Q: The target is excisionase from Pseudomonadota: MHTTTETTAPNRAPLPPVKRLATIEQVPAMYPFTAAALRDLKFRAHDRTNSRGETIKGNGTGPAGVWIQIGRKVLVDLDAFEAWIDSHRGQ

The starting nanobody is: EVQLQASGGGFVQPGGSLRLSCAASGSISSLYGVGWFRQAPGKEREFVSAIYSAIEDTSYYADSVKGRFTISRDNSKNTVYLQMNSLRAEDTATYYCAPIGYSRGEPYYYYWGQGTQVTVSS

This is the structural model for those sequences.
Amino acid sequence: MHTTTETTAPNRAPLPPVKRLATIEQVPAMYPFTAAALRDLKFRAHDRTNSRGETIKGNGTGPAGVWIQIGRKVLVDLDAFEAWIDSHRGQ
Amino acid sequence: EVQLQASGGGFVQPGGSLRLSCAASGSISSLYGVGWFRQAPGKEREFVSAIYSAIEDTSYYADSVKGRFTISRDNSKNTVYLQMNSLRAEDTATYYCAPIGYSRGEPYYYYWGQGTQVTVSS
Repeated sequence: MHTTTETTAPNRAPLPPVKRLATIEQVPAMYPFTAAALRDLKFRAHDRTNSRGETIKGNGTGPAGVWIQIGRKVLVDLDAFEAWIDSHRGQ
Repeated sequence: EVQLQASGGGFVQPGGSLRLSCAASGSISSLYGVGWFRQAPGKEREFVSAIYSAIEDTSYYADSVKGRFTISRDNSKNTVYLQMNSLRAEDTATYYCAPIGYSRGEPYYYYWGQGTQVTVSS
């Protein structure tokens, strides 16, 4: 079957259960974030202390459970990420 | 946007084997998942197999092909394969590969390009 389409809307199909985890490099195909933006979100995920002892507030992705570290590999929990995104509705 | 192209179909006798290829225009490591689907004339498109690669390759199969088909990924060739063994007449269909995404707890896929015909007949 040959189909040409101008729509970007995804087609949904019944598929077996899938892992809700993705690498940072896989997320840009599904969400409007670059890999660089995602790395910055991870870097700022939690509250931090600067060199003067002051607390720099994080962006909430850490407490929301977005990031999973296994050794050097960083994974994104896509359900948590969507929930974090949704918490910004109406901003 | 990564585009996928299916190839490798043909005519084969029952019990025979074929390997289908799904070649990507960009890096397959940037895709959350890749799926194989098939559609016979007069029937709805059905899921065949999928491979997901966040931690390590994880493969899924429709019950009708489990044990006979094997999905695999070769990053050096930027290609996903479907090895089809012990082919049966009911495997006759046009086979398509497509990227699989994830949104709101559910998988989805885009459908691009033409499939490759597999015909199993005596």

How does it sit?

A: Structures and binding effects here all come from computation, not experiment. With each chain numbered sequentially, the binder's framework residues F37, F47 and Y60 lie along the target's L15–P17 loop. CDR1 meets target V18, K19, A22, Q26 and M30, CDR2 reaches K73 and L75, and CDR3 extends to the helical residues L78, D79, E82 and D86.

Q: Predict the consequence of the binder change R104P/Y110R for target engagement.

A: Probably weaker engagement, with no reliable pose. R104 forms a salt bridge with target D86 and a backbone hydrogen bond to E82, while Y110 has no steady contact. Proline lacks both charge and a backbone NH, a plausible but unisolated cause.

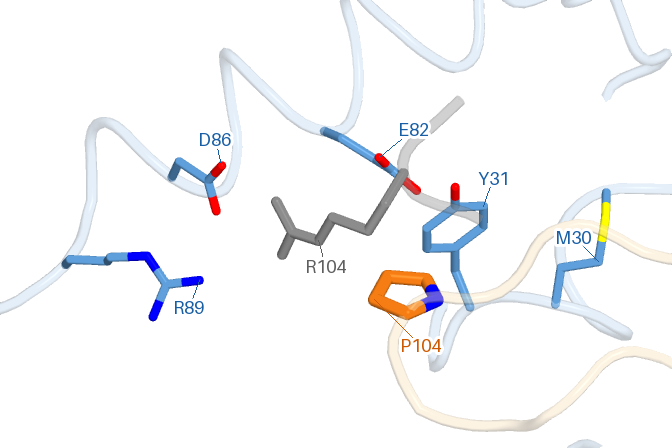
R104P on the earlier pose near target E82 and D86, with the old side chain gray, the new orange and target residues blue. Here and below, any dashes link polar atoms that lie close in one sampled model; the text follows the consensus of the predictions, so the two can differ.

Q: Is binding enhanced by Y102L?

A: No, it is predicted to be greatly diminished, and the pose becomes uncertain. This CDR3 tyrosine packs against target V18, R20 and L78 and hydrogen-bonds to D79. Leucine presumably cannot replace the ring and hydroxyl.

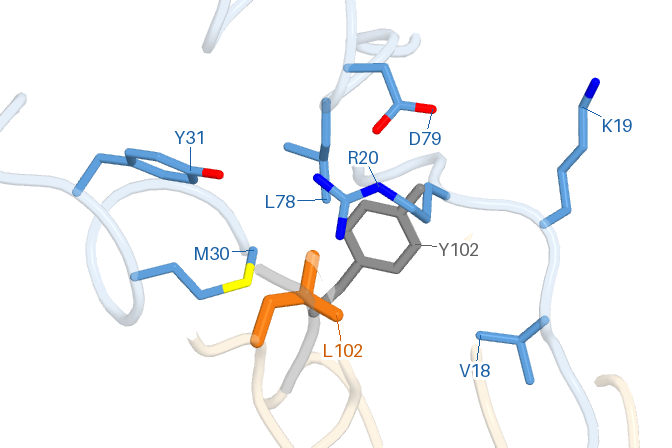
Y102L near target V18, R20, L78 and D79.

Q: Does I55D/S103L make the binder stickier?

A: Yes, stickier in the prediction, and it becomes the running best. In CDR2, D55 keeps isoleucine's contacts with target K73 and L75, while L103 only grazes E82. Binder Y52 and Y102 gain packing against target K19, and Y102 a backbone hydrogen bond to Y31. Aspartate may suit the nearby lysine, but neither change is tested alone.

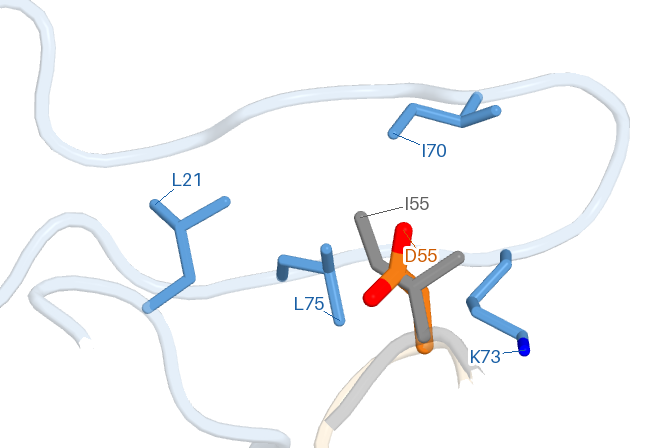
I55D near target K73 and L75.

Q: What is the net effect of G105Q on the running best?

A: A large predicted loss, without a trustworthy pose. G105 in CDR3 only brushes target V18 and D79, so the loop may need glycine's small size or flexibility.

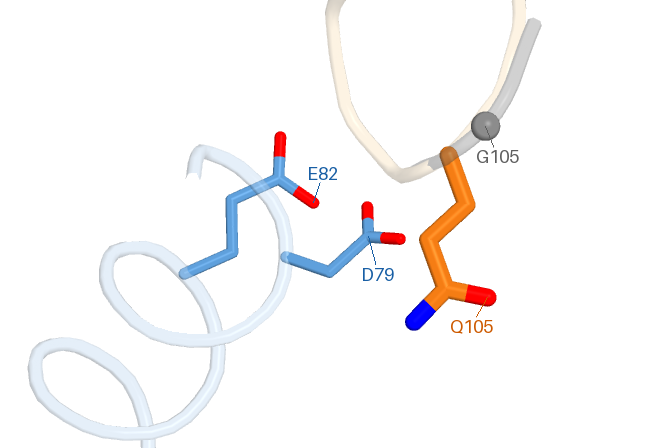
G105Q near target D79 and E82.

Q: Would L31I/G101L lose grip on the target?

A: Yes, its modelled grip loosens sharply and its placement is unclear. Binder L31 hydrogen-bonds to target Q26 through its backbone, and G101 skims M30. These contacts do not explain the loss.

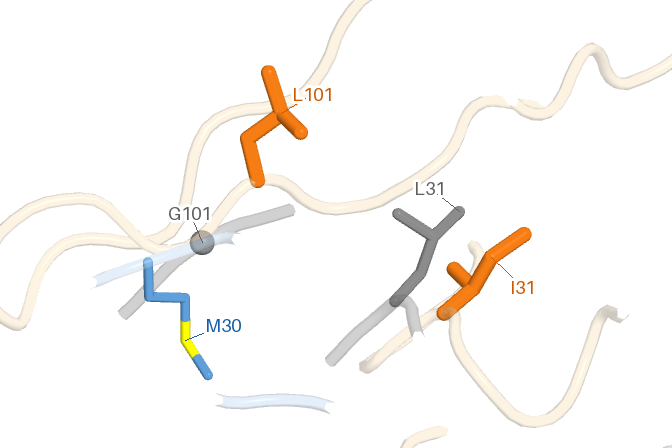
L31I/G101L near target M30.

Q: Predict the consequence of S29N/A54M/Y108F.

A: Probably much weaker engagement, with no dependable pose. S29 and Y108 lie lightly against the target's Q26–M30 stretch, while A54 nestles against L21 and A22. Methionine might fit poorly there, but any of the changes could be responsible.

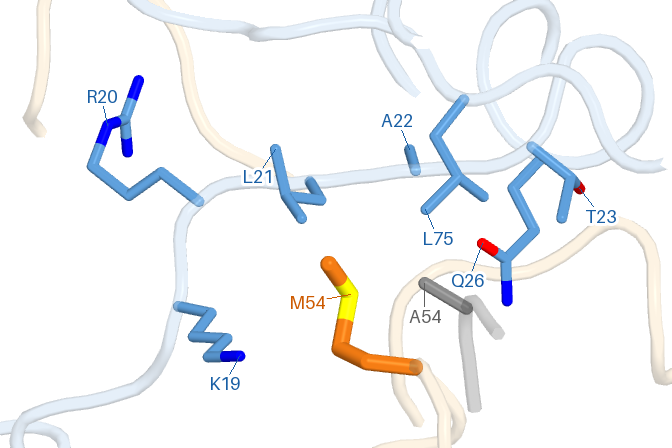
A54M near target L21, A22 and Q26.

Q: Is binding enhanced by Y109T?

A: No, it is predicted to be essentially unaltered, so Y109 stays. Threonine gives up most of this CDR3 tyrosine's packing against target L15, which suggests that contact adds little.

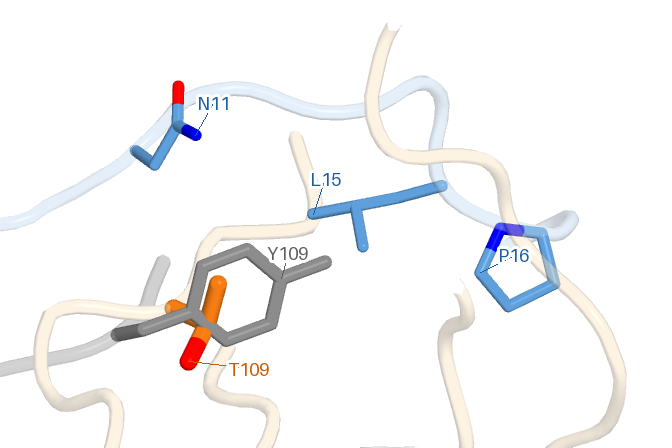
Y109T near target L15 and P16.

Q: Does Y32R/Y102H/Y109E make it stickier?

A: No, far less sticky by prediction, and the pose is unresolved. Y32 hydrogen-bonds to the target's K19 backbone and packs against M30 and L78, Y102 spans V18 to D79, and Y109 meets L15. Putting polar or charged groups against these largely greasy surfaces probably costs packing.

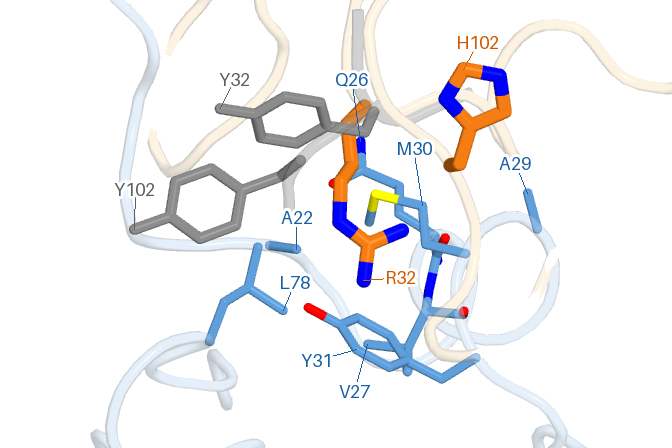
Y32R/Y102H on the earlier pose near target M30, Y31 and L78.

Q: What is the net effect of A54Q?

A: No net effect is predicted, and A54 stays. Glutamine trades packing against target L21 for hydrogen bonds to Q26 and K73, while binder D55 loses L75 and Y102 loses its bond to Y31. Gains and losses seem to cancel.

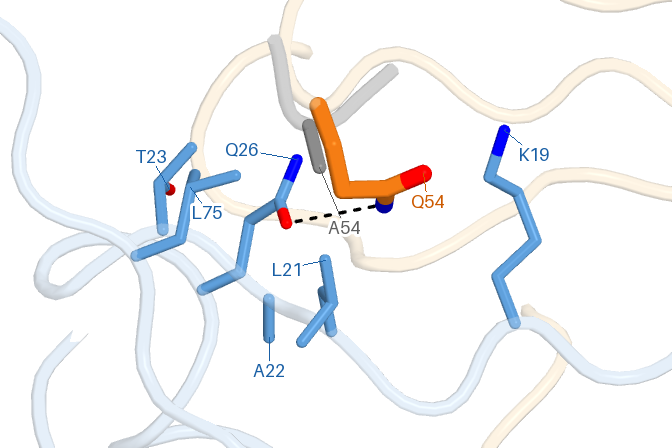
A54Q near target L21, A22 and Q26.

Q: Would Y52M/T58A lose grip?

A: Yes, its computed grip loosens greatly, leaving no credible pose. In CDR2, Y52 lies along target P17–K19 and hydrogen-bonds to the P17 backbone, while T58 rests against K19. Both hydroxyls and the ring go together, probably weakening the hold on this loop.

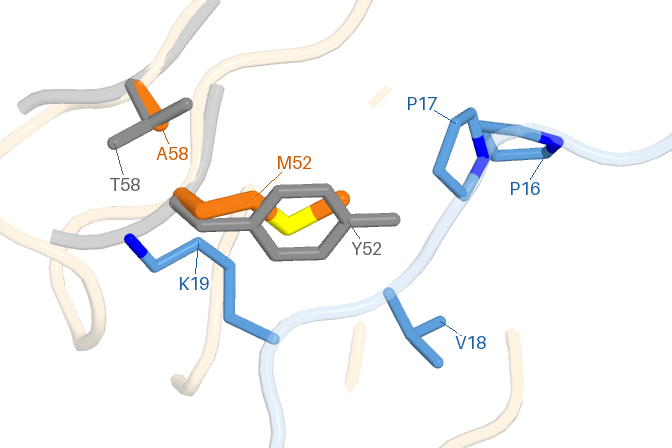
Y52M/T58A on the earlier pose near target P17, V18 and K19.

Q: Predict the consequence of R104S.

A: Probably much weaker engagement, with the pose in doubt. Serine could keep the backbone bond to target E82 but cannot form the salt bridge to D86, so arginine's reach and charge appear to matter.

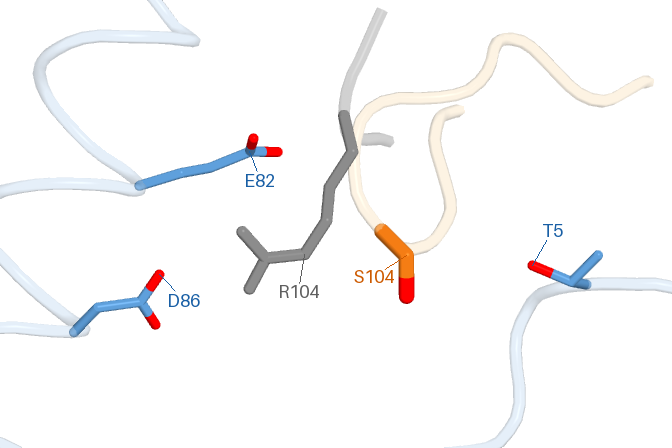
R104S on the earlier pose near target E82 and D86.

Q: Is binding enhanced by S30K/L103W/E106R?

A: Yes, it is predicted to be enhanced, and this becomes the running best. W103 packs against target Y31, where leucine only grazed E82, and binder P107 gains P16. K30 and R106 remain marginal contacts. The aromatic pairing may help, as may added positive charge near target E25, but their shares are unknown.

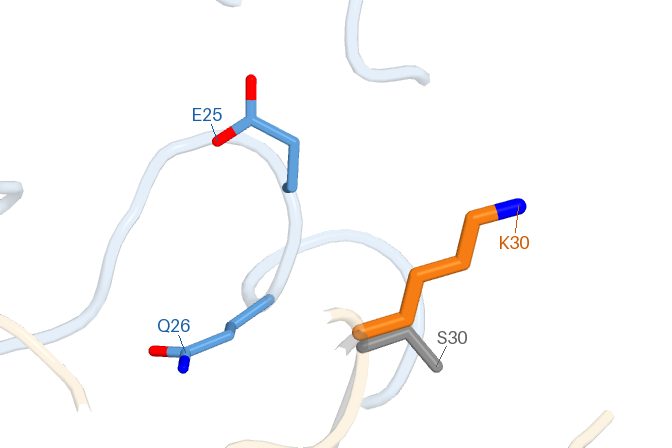
S30K near target E25 and Q26.

Q: Does L31I alone make it stickier?

A: No, about equally sticky in the model, so L31 stays. Its backbone bond to target Q26 fades, while binder Y102 gains packing against D79. That bond seems dispensable here.

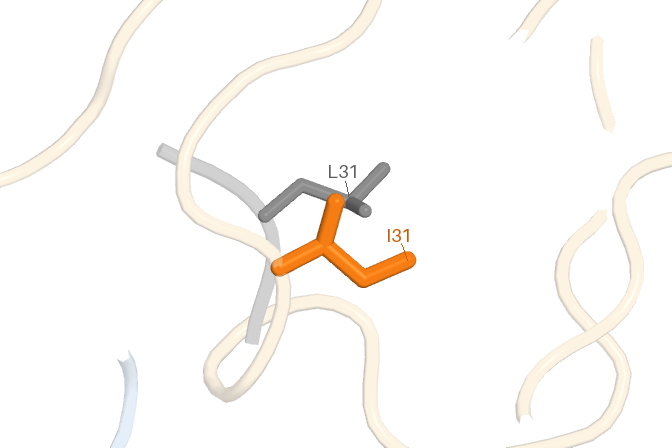
L31I, with no target residue close enough to draw.

Q: What is the net effect of K30Y/D55M/T58K?

A: A large predicted loss, with no convincing pose. K30 only skims the target, D55 contacts K73 and L75, and T58 hydrogen-bonds to K19. Removing an acid and adding a lysine beside these target lysines may be unfavorable, though no change is isolated.

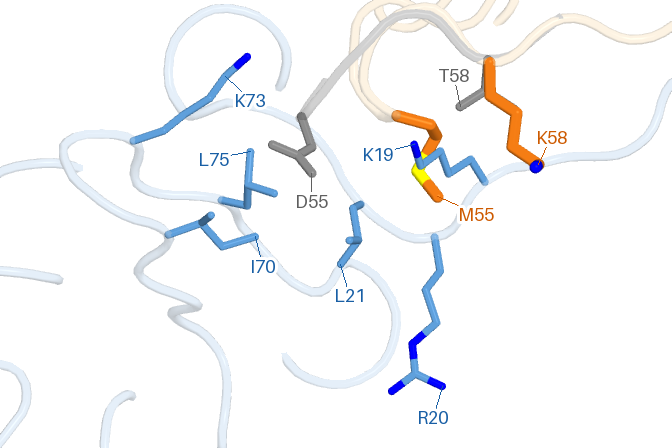
D55M/T58K on the earlier pose near target K19, K73 and L75.

Q: Would A54G/Y108R lose grip?

A: Yes, its grip is expected to loosen. Glycine loses alanine's packing against target L21 and A22, and positions 54 and 55 both lose backbone bonds to K73. R108 makes no steady contact, where tyrosine brushed A29 and M30. A less settled CDR2 may outweigh binder S53's new hydrogen bond to Q26.

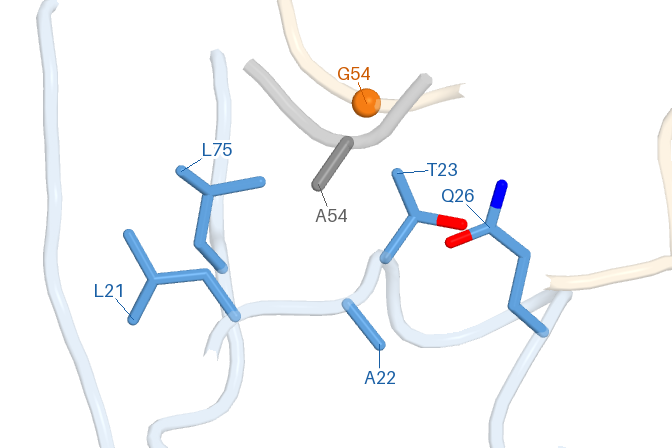
A54G near target L21, A22 and Q26.

Q: Predict the consequence of Y109F.

A: Probably stronger engagement, making this the running best. Y109, which by now hydrogen-bonds to target N11, gives way to a ring packed against P16. Nonpolar contact with proline may be worth more than those hydrogen bonds.

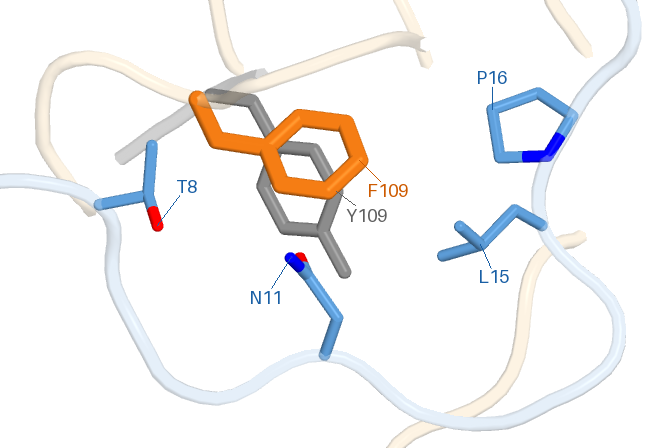
Y109F near target N11, L15 and P16.

Q: Is binding enhanced by T58R/F109Y?

A: No, it is predicted to be diminished. R58 brings a positive charge close to target K19, where threonine packed, and Y109 shifts from P16 to L15. Repulsion is plausible, but undoing the previous gain could suffice.

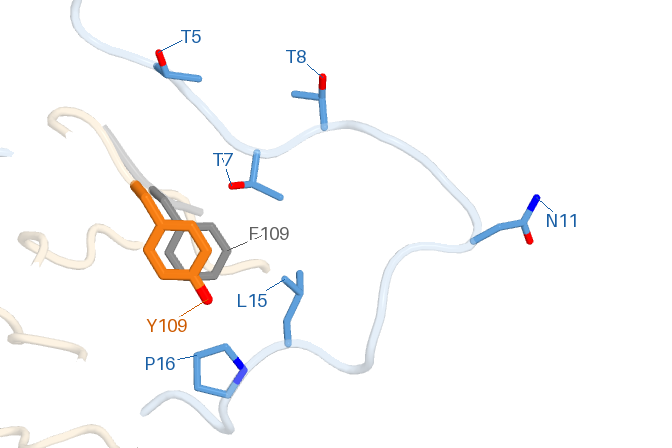
F109Y near target N11, L15 and P16.

Q: Does G101L/Y110N make it stickier?

A: Yes, stickier by prediction, and it is carried forward. L101 packs against target M30, which glycine only skimmed, while N110 gives up tyrosine's contact with A29 and Y102 loses its backbone bond to Y31. Covering methionine with leucine may drive the gain. However, G101L also features in the earlier loss alongside L31I, so context seems to matter.

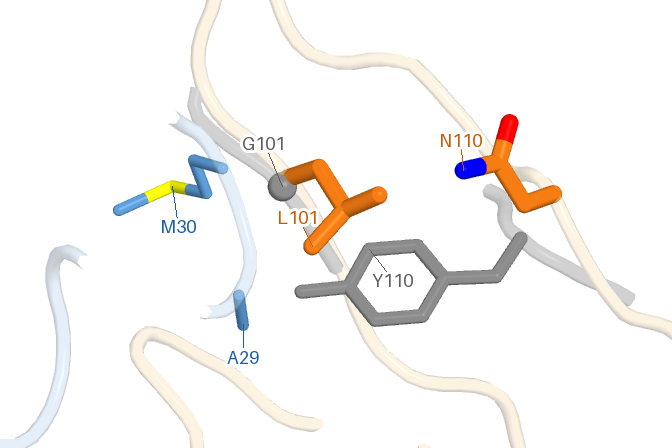
G101L/Y110N near target A29 and M30.

Q: Which design is best overall?

A: That last one, carrying S30K/I55D/G101L/S103W/E106R/Y109F/Y110N. It is predicted to bind far better than the start, with a confidently modelled interface: EVQLQASGGGFVQPGGSLRLSCAASGSISKLYGVGWFRQAPGKEREFVSAIYSADEDTSYYADSVKGRFTISRDNSKNTVYLQMNSLRAEDTATYYCAPILYWRGRPYFNYWGQGTQVTVSS

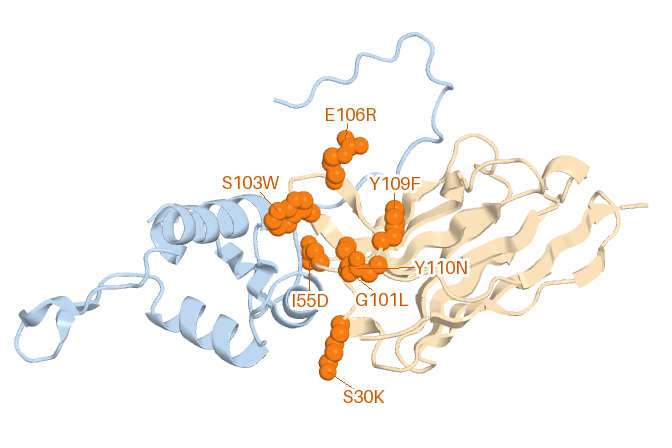
The final complex, with the target pale blue, the binder pale orange and side chains that differ from the start as orange spheres.

Q: What does this target want from a binder?

A: The predictions favor aromatic and nonpolar cover for the target's L15–K19 loop and the surface around M30, Y31 and L78. The clearest needs are binder Y102, combining packing with a hydrogen bond to D79, R104, pairing with D86, and glycine at 105. Phenylalanine at 109 is favored against P16.

With evidence only from combined changes, they also favor keeping Y32, Y52 and T58 along the loop, and placing leucine at 101 against M30, tryptophan at 103 against Y31 and aspartate at 55 near K73. Alanine or glutamine suits position 54.

They argue against replacing Y102 with leucine, removing the charge at 104 or enlarging 105, and more tentatively against glycine or methionine at 54 and positive charge at 58 beside target K19.